An antibody Fv against a putative addiction module antidote protein

The site on this putative addiction module antidote protein, from Pseudomonadota, poses a mixed chemical problem. One part is largely nonpolar, with an aspartate at its edge, while another is rich in arginine and lysine. A binder must cover both without burying charges that have no partner. The binder here is an antibody Fv, edited by a script. All structures are computer models, and every effect on binding is predicted from them rather than measured.

Target sequence: MVKISELKRFDMADHLDSEEAIADYLSMILEEDDPEAFIQALGTVARARSMKEIAEKTGLNRESLYKALSGDSSPRYETIAKVVGALGLKIAIVPQTVH

Starting Fv: VH: EVQLVQSGAEVKKPGASVKVSCKASGYTFTDYLIYWVRQAPGQGLEWIGEIDPKVGYTNFNEKFKSRATLTVDTSTSTAYLELSSLRSEDTAVYYCARFYNDDYWGQGTLVTVSS VL: DIQMTQSPSSLSASVGDRVTITCKASQNVFFFLAWFQQKPGKAPKGLIRSATTLESGVPSRFSGSGSGTDFTLTISSLQPEDFATYYCQQQETLPFTFGQGTKVEIK

Here is the predicted structure of the unmutated complex.
Amino acid sequence: MVKISELKRFDMADHLDSEEAIADYLSMILEEDDPEAFIQALGTVARARSMKEIAEKTGLNRESLYKALSGDSSPRYETIAKVVGALGLKIAIVPQTVH
Amino acid sequence: EVQLVQSGAEVKKPGASVKVSCKASGYTFTDYLIYWVRQAPGQGLEWIGEIDPKVGYTNFNEKFKSRATLTVDTSTSTAYLELSSLRSEDTAVYYCARFYNDDYWGQGTLVTVSS
Amino acid sequence: DIQMTQSPSSLSASVGDRVTITCKASQNVFFFLAWFQQKPGKAPKGLIRSATTLESGVPSRFSGSGSGTDFTLTISSLQPEDFATYYCQQQETLPFTFGQGTKVEIK
Repeated sequence: MVKISELKRFDMADHLDSEEAIADYLSMILEEDDPEAFIQALGTVARARSMKEIAEKTGLNRESLYKALSGDSSPRYETIAKVVGALGLKIAIVPQTVH
Repeated sequence: EVQLVQSGAEVKKPGASVKVSCKASGYTFTDYLIYWVRQAPGQGLEWIGEIDPKVGYTNFNEKFKSRATLTVDTSTSTAYLELSSLRSEDTAVYYCARFYNDDYWGQGTLVTVSS
Repeated sequence: DIQMTQSPSSLSASVGDRVTITCKASQNVFFFLAWFQQKPGKAPKGLIRSATTLESGVPSRFSGSGSGTDFTLTISSLQPEDFATYYCQQQETLPFTFGQGTKVEIK
């Protein structure tokens, strides 16, 4: 038997624990065609979740992670992919629609 | 159980420096960022900066970047804010905080800058 | 810097009233918004994180809603201990700026 309050509790999950919410945030930033903003956004999510957790999942030391996600850097794609993967996400290439 | 305990009130003259301490207990100090916020009398809250106690990495509000220094001593689980070249408008209560899941705040440290 | 504008700056209310405080960001901060309560002479206390998530120990009469640029803190039935100043803070882009505060006073 499922109570309505139990269903509502499921719907009230923290956005930082929602892969869909994080993906929506990062994807909206990516559409701005601003690589620095995207790196900053990854840093925002990583700090909000836990820099410790992201470092552990990526295998990067924490200092390297901070430097890569500073927004002033040009991290390798490998680093970006590892961080995105640690968030439970992946990057997909889709055709660009031209007007 | 999580506590952030700050050093006592300070009175300083313009041009001096102040160093406020924030001792953490009840959790693993190096796992979470420490934030610093201030509040001038009768005013709102102003974010100063943050430090990762594990590696010492910092970010600052640009307004404070040239005068503020954030450090930690992991052996005593203590964070420090040092603010130099003090002015009368730096008179405020200074707070440390830990923002992860639930927020925890220090009790505040009043710094008074007067001639 | 992202400006955070709260409305109203102050209000007077009675115990049992429903209180609504709004916070508007000068640009999209998505769900990266927190609400804090501060009583005179005390440190701020976190109420809401990620726009809608109650912090532990916060009474269920408090709720947060909104995303993007428009956010609301609601107290469904004001209690004597709820008379305080409330602040929002965006946590999306450094520096993490606060709203100017909303003082809730006894009518």

Residues are numbered sequentially along each chain, not by an antibody convention. In the starting model, the light chain covers the target from Asp14 to Ile29 and reaches Thr44, while the heavy chain faces target Arg47, Lys52, Arg62 and Tyr66. Each design is made from, and compared with, the best design so far.

The light-chain Asn28Leu/Phe32Leu variant is predicted to bind far worse and is dropped. In CDR-L1, Asn28 only grazes target Met28, whereas Phe32 lies against target Tyr25 and Thr44. The edited Fv cannot be placed reliably on the target, so its contacts are unknown. Loss of the aromatic ring is a plausible cause, but the two edits cannot be separated.

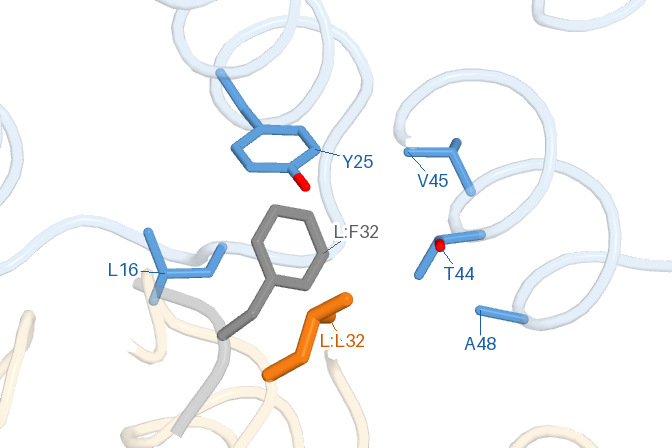
Light-chain Phe32Leu near target Leu16, Tyr25 and Thr44, with the old side chain gray, the new one orange and target residues blue. Each close-up shows one of several predicted models, with close polar atoms joined by dashes; the text counts only contacts that most of the models share.

Against the best design so far, heavy-chain Lys54Glu/Asn59Ser is predicted to give a better binder, and both edits are carried forward. In CDR-H2, Lys54 sets a positive charge beside target Arg62. Glu54 keeps that contact and adds a salt bridge, presumably replacing repulsion with attraction. Neither residue at position 59 contacts the target consistently, although this design alone cannot divide the credit.

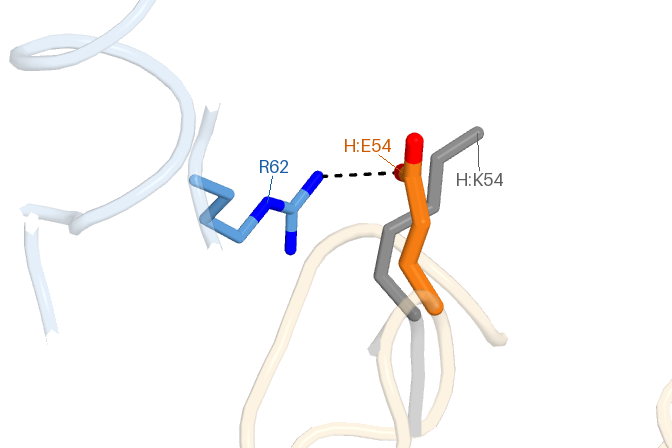
Heavy-chain Lys54Glu beside target Arg62.

Heavy-chain Tyr100Pro enhances predicted binding and is retained. Tyr100 of CDR-H3 rests on target Arg49, whereas proline sits against target Ala48 and Ser50. The neighboring heavy-chain Phe99 now meets target Arg47 and Ala48, and heavy-chain Val55 reaches target Glu63. A compact residue that restricts the backbone may let the loop settle closer to the target helix.

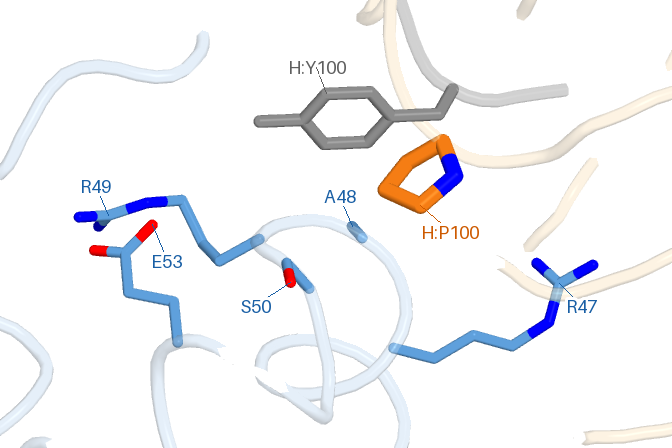
Heavy-chain Tyr100Pro with target Arg47, Ala48, Arg49 and Ser50.

What is modeled next is heavy-chain Phe99Ile, which appears to impair binding severely. Isoleucine gives up the packing on target Ala48 and scarcely reaches Arg47, and heavy-chain Val55 loses contact with target Arg62. A flat ring can lie along an arginine side chain, and the shorter, branched isoleucine probably cannot cover the same surface.

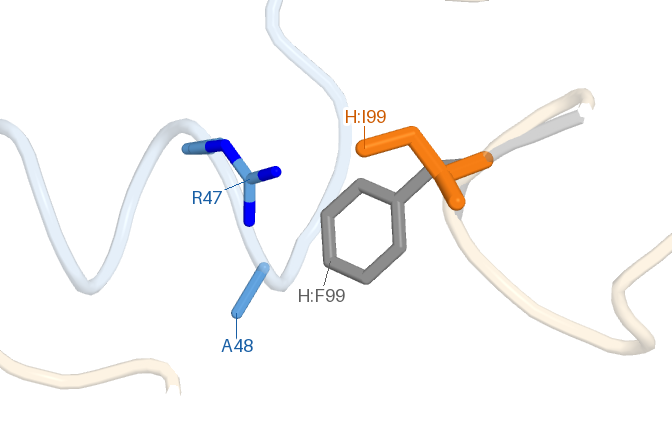
Heavy-chain Phe99Ile with target Arg47 and Ala48.

The expected effect of heavy-chain Asp52Ile on affinity is detrimental. This CDR-H2 aspartate forms a salt bridge with target Arg62 and a hydrogen bond with Tyr66, while isoleucine keeps only the packing against Tyr66. Heavy-chain Pro100 also leaves target Ser50. Heavy-chain Glu54, whose salt bridge to Arg62 comes and goes between models, forms it here, but apparently cannot replace a carboxylate that serves both partners.

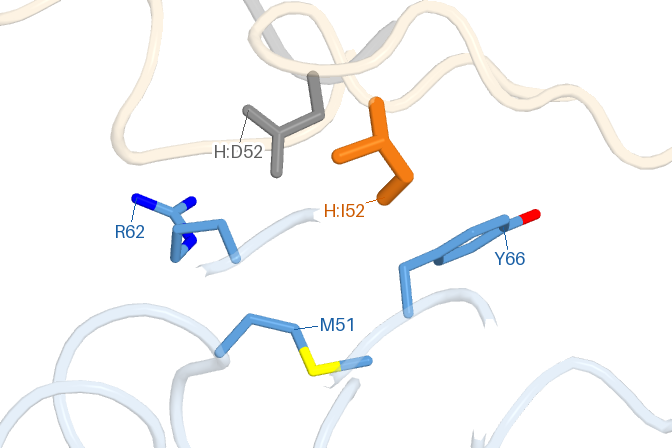
Heavy-chain Asp52Ile with target Met51, Arg62 and Tyr66.

The heavy-chain Glu54Tyr variant brings no predicted gain or loss, so glutamate stays. Tyrosine lies against target Arg62 as glutamate does, with small contact changes elsewhere. Since a neutral residue serves about as well, the earlier improvement may owe more to removing lysine than to adding an acid.

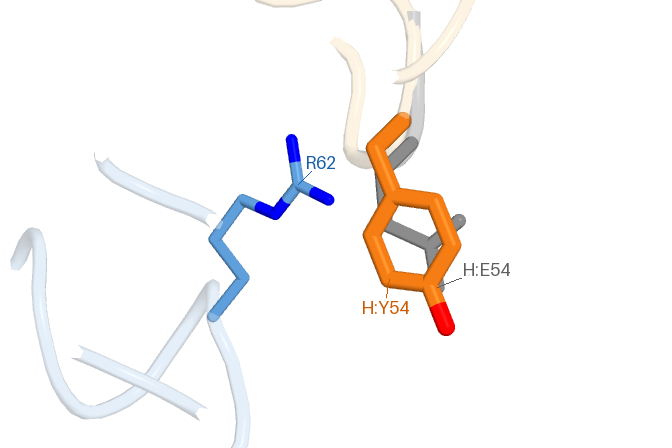
Heavy-chain Glu54Tyr beside target Arg62.

Light-chain Thr52Ile is predicted to leave binding essentially unchanged and is not adopted. Thr52 of CDR-L2 just brushes target His15, whereas isoleucine packs against target Ala13 and Leu16. The added nonpolar contact looks suitable, yet the contacts do not explain why it earns nothing.

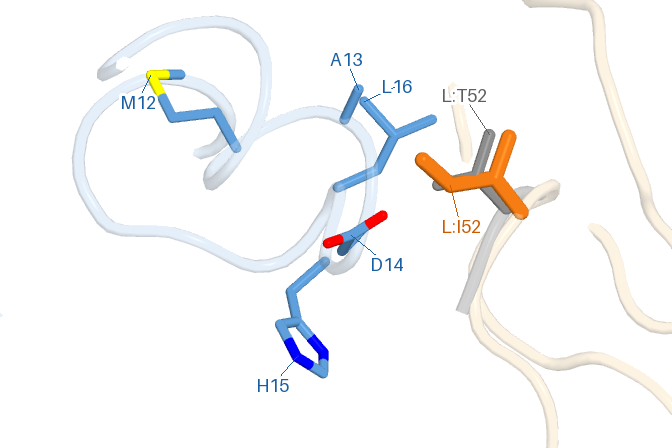
Light-chain Thr52Ile with target Ala13, His15 and Leu16.

When heavy-chain Val55Thr is examined, computed binding is about the same, and valine remains. Both residues touch target Arg62, Glu63 and Tyr66 from CDR-H2. Threonine has nearly the shape of valine, and this partly polar surface seems to accept a hydroxyl in place of a methyl group.

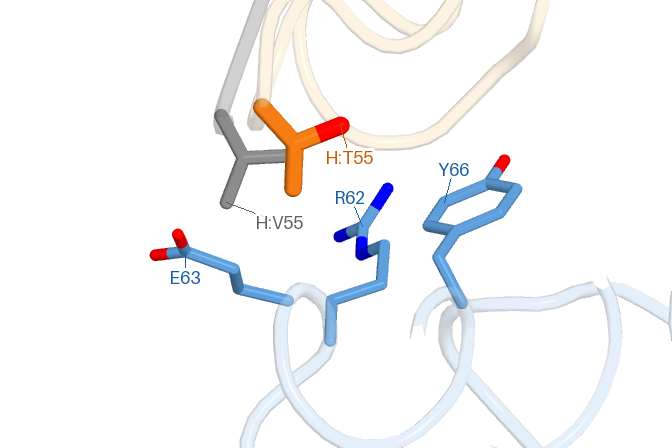
Heavy-chain Val55Thr with target Arg62, Glu63 and Tyr66.

Modeling heavy-chain Phe99Leu indicates greatly impaired binding. Like isoleucine, leucine loses target Ala48 and keeps only a marginal contact with Arg47, and heavy-chain Leu33 also comes away from that arginine. The similar results for two differently branched side chains suggest that position 99 needs the reach and flat face of a ring, and that hydrophobicity alone is insufficient.

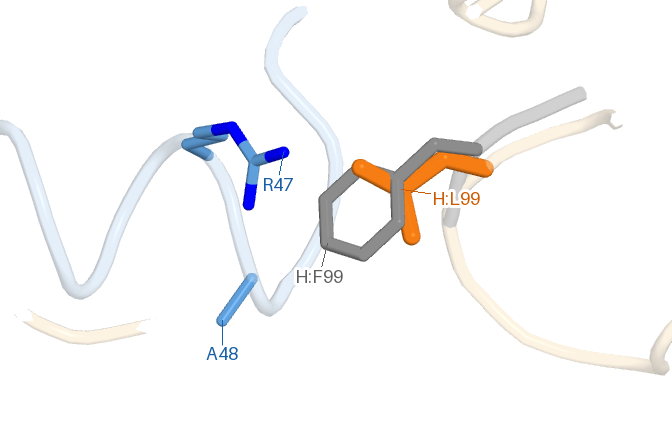
Heavy-chain Phe99Leu with target Arg47 and Ala48.

The predicted effect of heavy-chain Phe99Tyr on affinity is beneficial, and the edit is carried forward. Tyrosine preserves the packing on target Arg47 and Ala48. Light-chain Leu94 takes over from light-chain Phe96 against Arg47, light-chain Ser50 packs on target His15, and heavy-chain Pro100 leaves target Ser50. The hydroxyl may suit the polar surroundings of the arginine, but it makes no steady hydrogen bond to the target here, so the cause of the gain is uncertain.

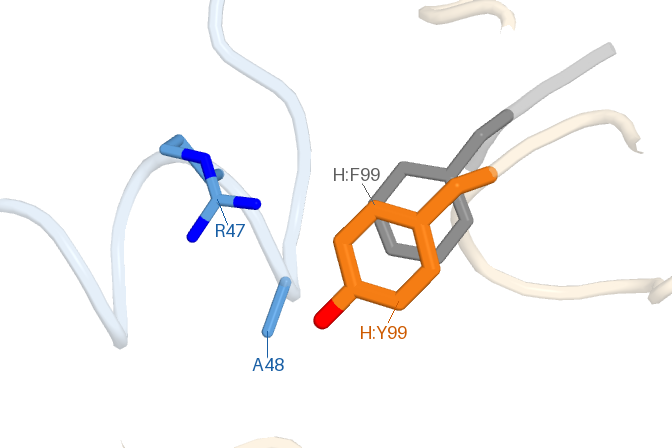
Heavy-chain Phe99Tyr with target Arg47 and Ala48.

The light-chain Phe96Trp variant is expected to bind about equally well and is set aside. This CDR-L3 position now lies at the fringe of target Arg47, and the larger indole ring makes no firmer contact than the phenyl ring does.

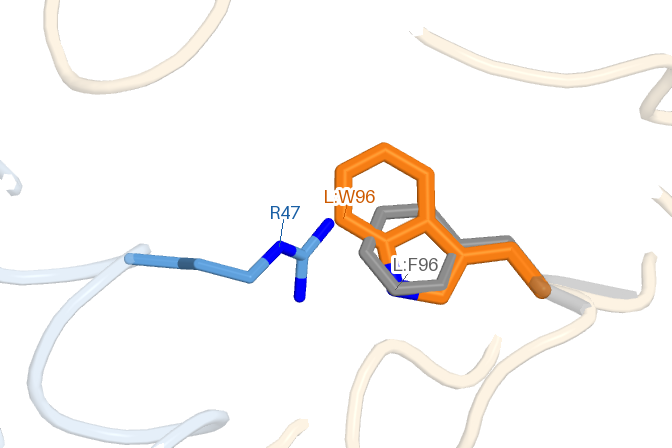
Light-chain Phe96Trp near target Arg47.

The reversion heavy-chain Ser59Asn is predicted to give an unchanged binder, so serine stays. Neither side chain engages the target steadily. This isolates one half of the earlier paired edit and points to heavy-chain Lys54Glu as the source of that improvement.

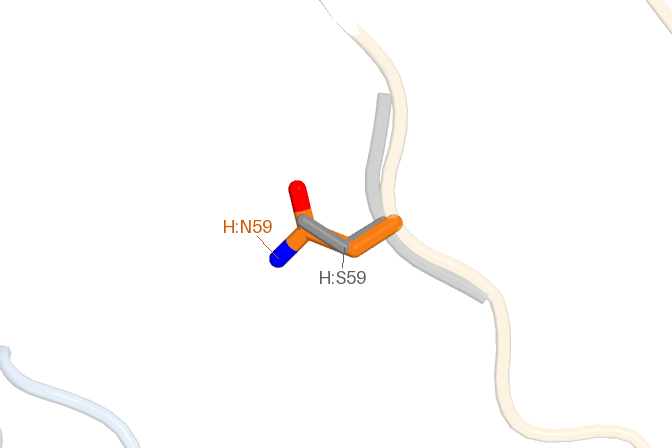
Heavy-chain Ser59Asn, with no target residue close enough to be drawn.

With heavy-chain Glu54Asp/light-chain Phe31Asn, predicted binding is sharply diminished. Asp54 still meets target Arg62 and forms a salt bridge with it. In CDR-L1, however, Phe31 covers target His15, Leu16 and Ala21, and asparagine barely reaches Ala21. Light-chain Arg49 and Ser50 also lose their polar bonds to target Asp14, and Ser50 its contact with His15. Removing the ring is the likelier cause, as it seems to loosen this whole region, although neither edit is tested alone.

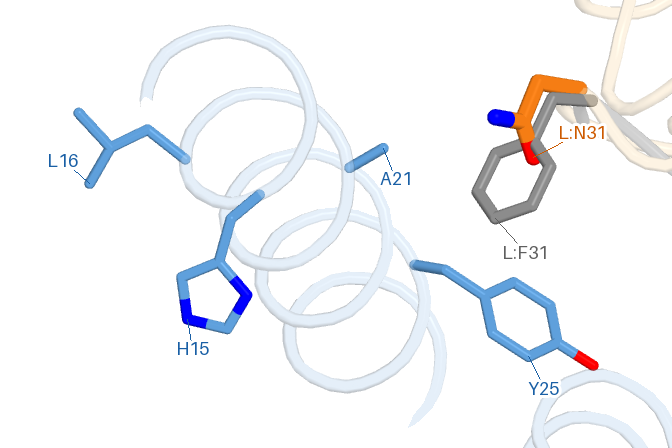
Light-chain Phe31Asn with target His15, Leu16, Ala21 and Tyr25.

Light-chain Glu92Tyr appears in the model to impair binding. Tyrosine at this CDR-L3 position keeps the packing on target Tyr25 and the backbone hydrogen bond with Thr44, but loses the hydrogen bond that glutamate makes to Tyr25. Light-chain Ser50 meanwhile trades packing on target His15 for a backbone hydrogen bond. A carboxylate is a strong acceptor for a phenolic hydroxyl, which probably explains the preference for glutamate.

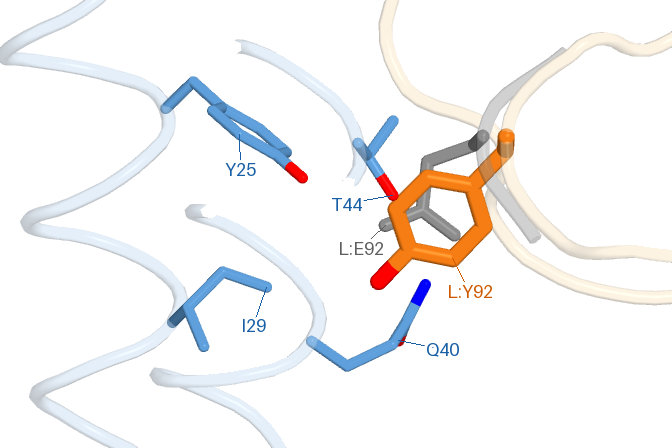
Light-chain Glu92Tyr with target Tyr25, Ile29, Gln40 and Thr44.

No effect on affinity is expected from heavy-chain Val55Ile/Tyr57Trp, and the pair is not kept. Both larger CDR-H2 residues stay on target Tyr66. Ile55 also keeps target Glu63 and reaches Arg62, while Trp57 extends to target Lys67. The extra bulk is accommodated, but a wider footprint brings no evident advantage.

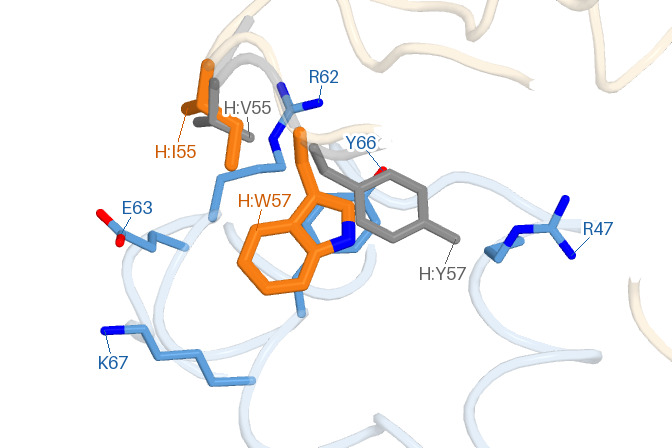
Heavy-chain Val55Ile/Tyr57Trp with target Arg62, Glu63, Tyr66 and Lys67.

The heavy-chain Glu54Trp variant shows neither gain nor loss in predicted binding, and glutamate again remains. Tryptophan rests on target Arg62, while heavy-chain Leu33 loses contact with target Arg47. As with tyrosine, an uncharged ring seems an adequate neighbor for Arg62.

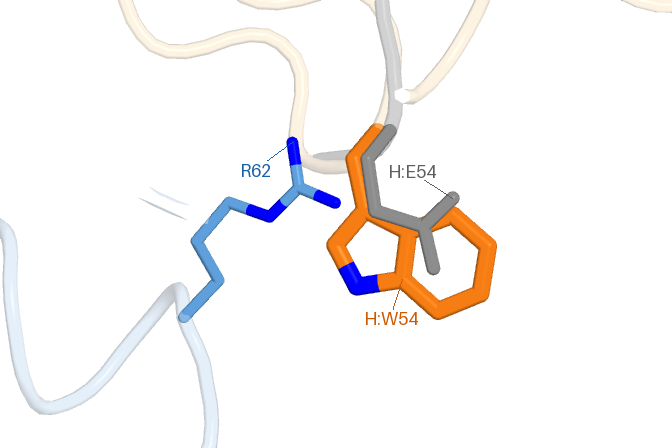
Heavy-chain Glu54Trp beside target Arg62.

Light-chain Leu54Val/Thr93Ser is predicted to leave binding much as it is and is not adopted. Leu54 in CDR-L2 grazes target Met12, and Thr93 in CDR-L3 grazes target Gln40. The smaller replacements give up these marginal contacts, which apparently contribute little.

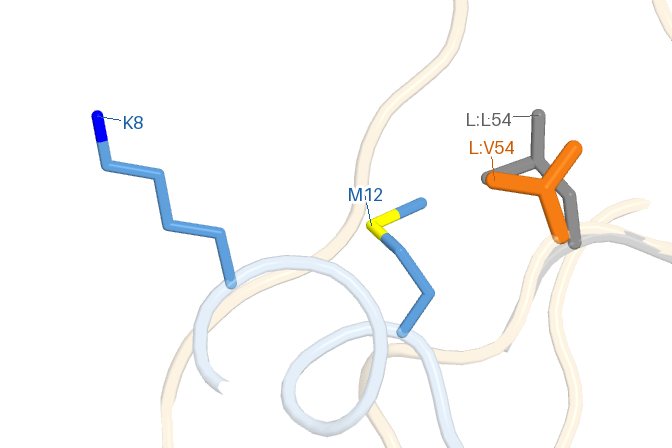
Light-chain Leu54Val with target Lys8 and Met12.

When heavy-chain Tyr57Leu/light-chain Leu94Ile is examined, computed binding is greatly diminished. Leu57 still touches target Tyr66, but Ile94 loses the contact that leucine makes with target Arg47. That arginine gains packing from heavy-chain Glu50 and light-chain Phe96, and a hydrogen bond from heavy-chain Tyr99, without rescuing the design. The loss may reflect the missing ring beside Tyr66, the altered branching beside Arg47, or both.

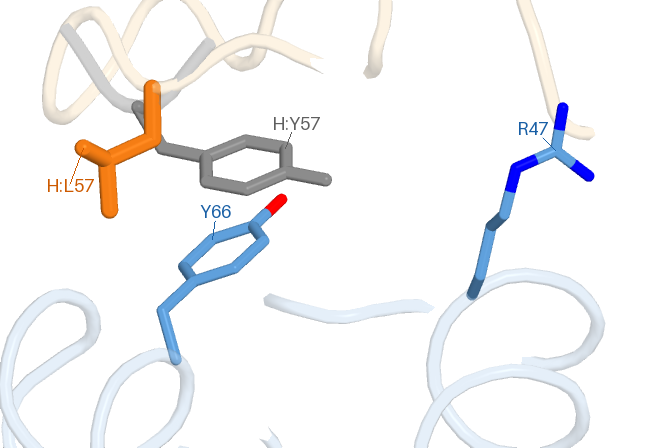
Heavy-chain Tyr57Leu with target Arg47 and Tyr66.

The best design overall carries heavy-chain Lys54Glu/Asn59Ser/Phe99Tyr/Tyr100Pro with the original light chain. It is predicted to bind far better than the starting Fv, and its interface is modeled with confidence.

Final Fv: VH: EVQLVQSGAEVKKPGASVKVSCKASGYTFTDYLIYWVRQAPGQGLEWIGEIDPEVGYTSFNEKFKSRATLTVDTSTSTAYLELSSLRSEDTAVYYCARYPNDDYWGQGTLVTVSS VL: DIQMTQSPSSLSASVGDRVTITCKASQNVFFFLAWFQQKPGKAPKGLIRSATTLESGVPSRFSGSGSGTDFTLTISSLQPEDFATYYCQQQETLPFTFGQGTKVEIK

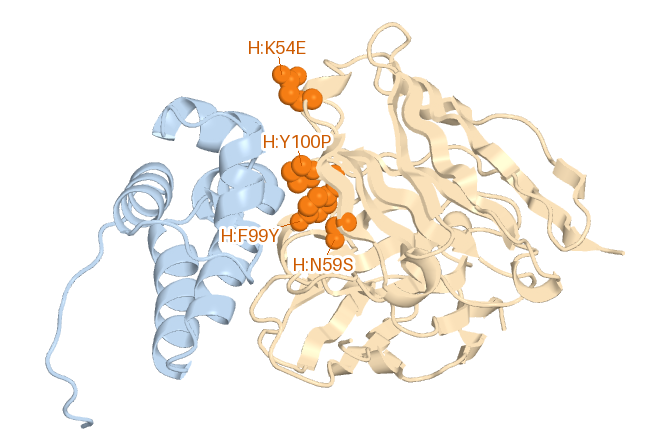
The final complex, with the target pale blue, the binder pale orange and the side chains that differ from the start as orange spheres.

On the basic part of this target, the predictions favor aromatic packing combined with well-placed acids. Target Arg47 and Ala48 call for a ring at heavy-chain 99, preferably tyrosine, with proline at 100. Target Arg62 and Tyr66 favor aspartate at heavy-chain 52, while position 54 accepts glutamate or an aromatic residue in preference to lysine. Heavy-chain Glu50 and Asp31 pair with target Arg47 and Lys52 in the final model, although neither is varied.

On the more nonpolar part, the predictions favor keeping light-chain Glu92 as a hydrogen-bond acceptor for target Tyr25. They also favor the CDR-L1 phenylalanines, beside the bonds from light-chain Arg49 and Ser50 to target Asp14, though Phe30 is untested and the evidence for Phe31 and Phe32 comes from paired edits. The same caution applies to retaining heavy-chain Tyr57 and light-chain Leu94. Extra bulk at the margins offers little predicted benefit. The changes to avoid are replacing the interface rings with smaller side chains, removing the carboxylates that bond to the target's tyrosines, and placing a positive charge beside its Arg62.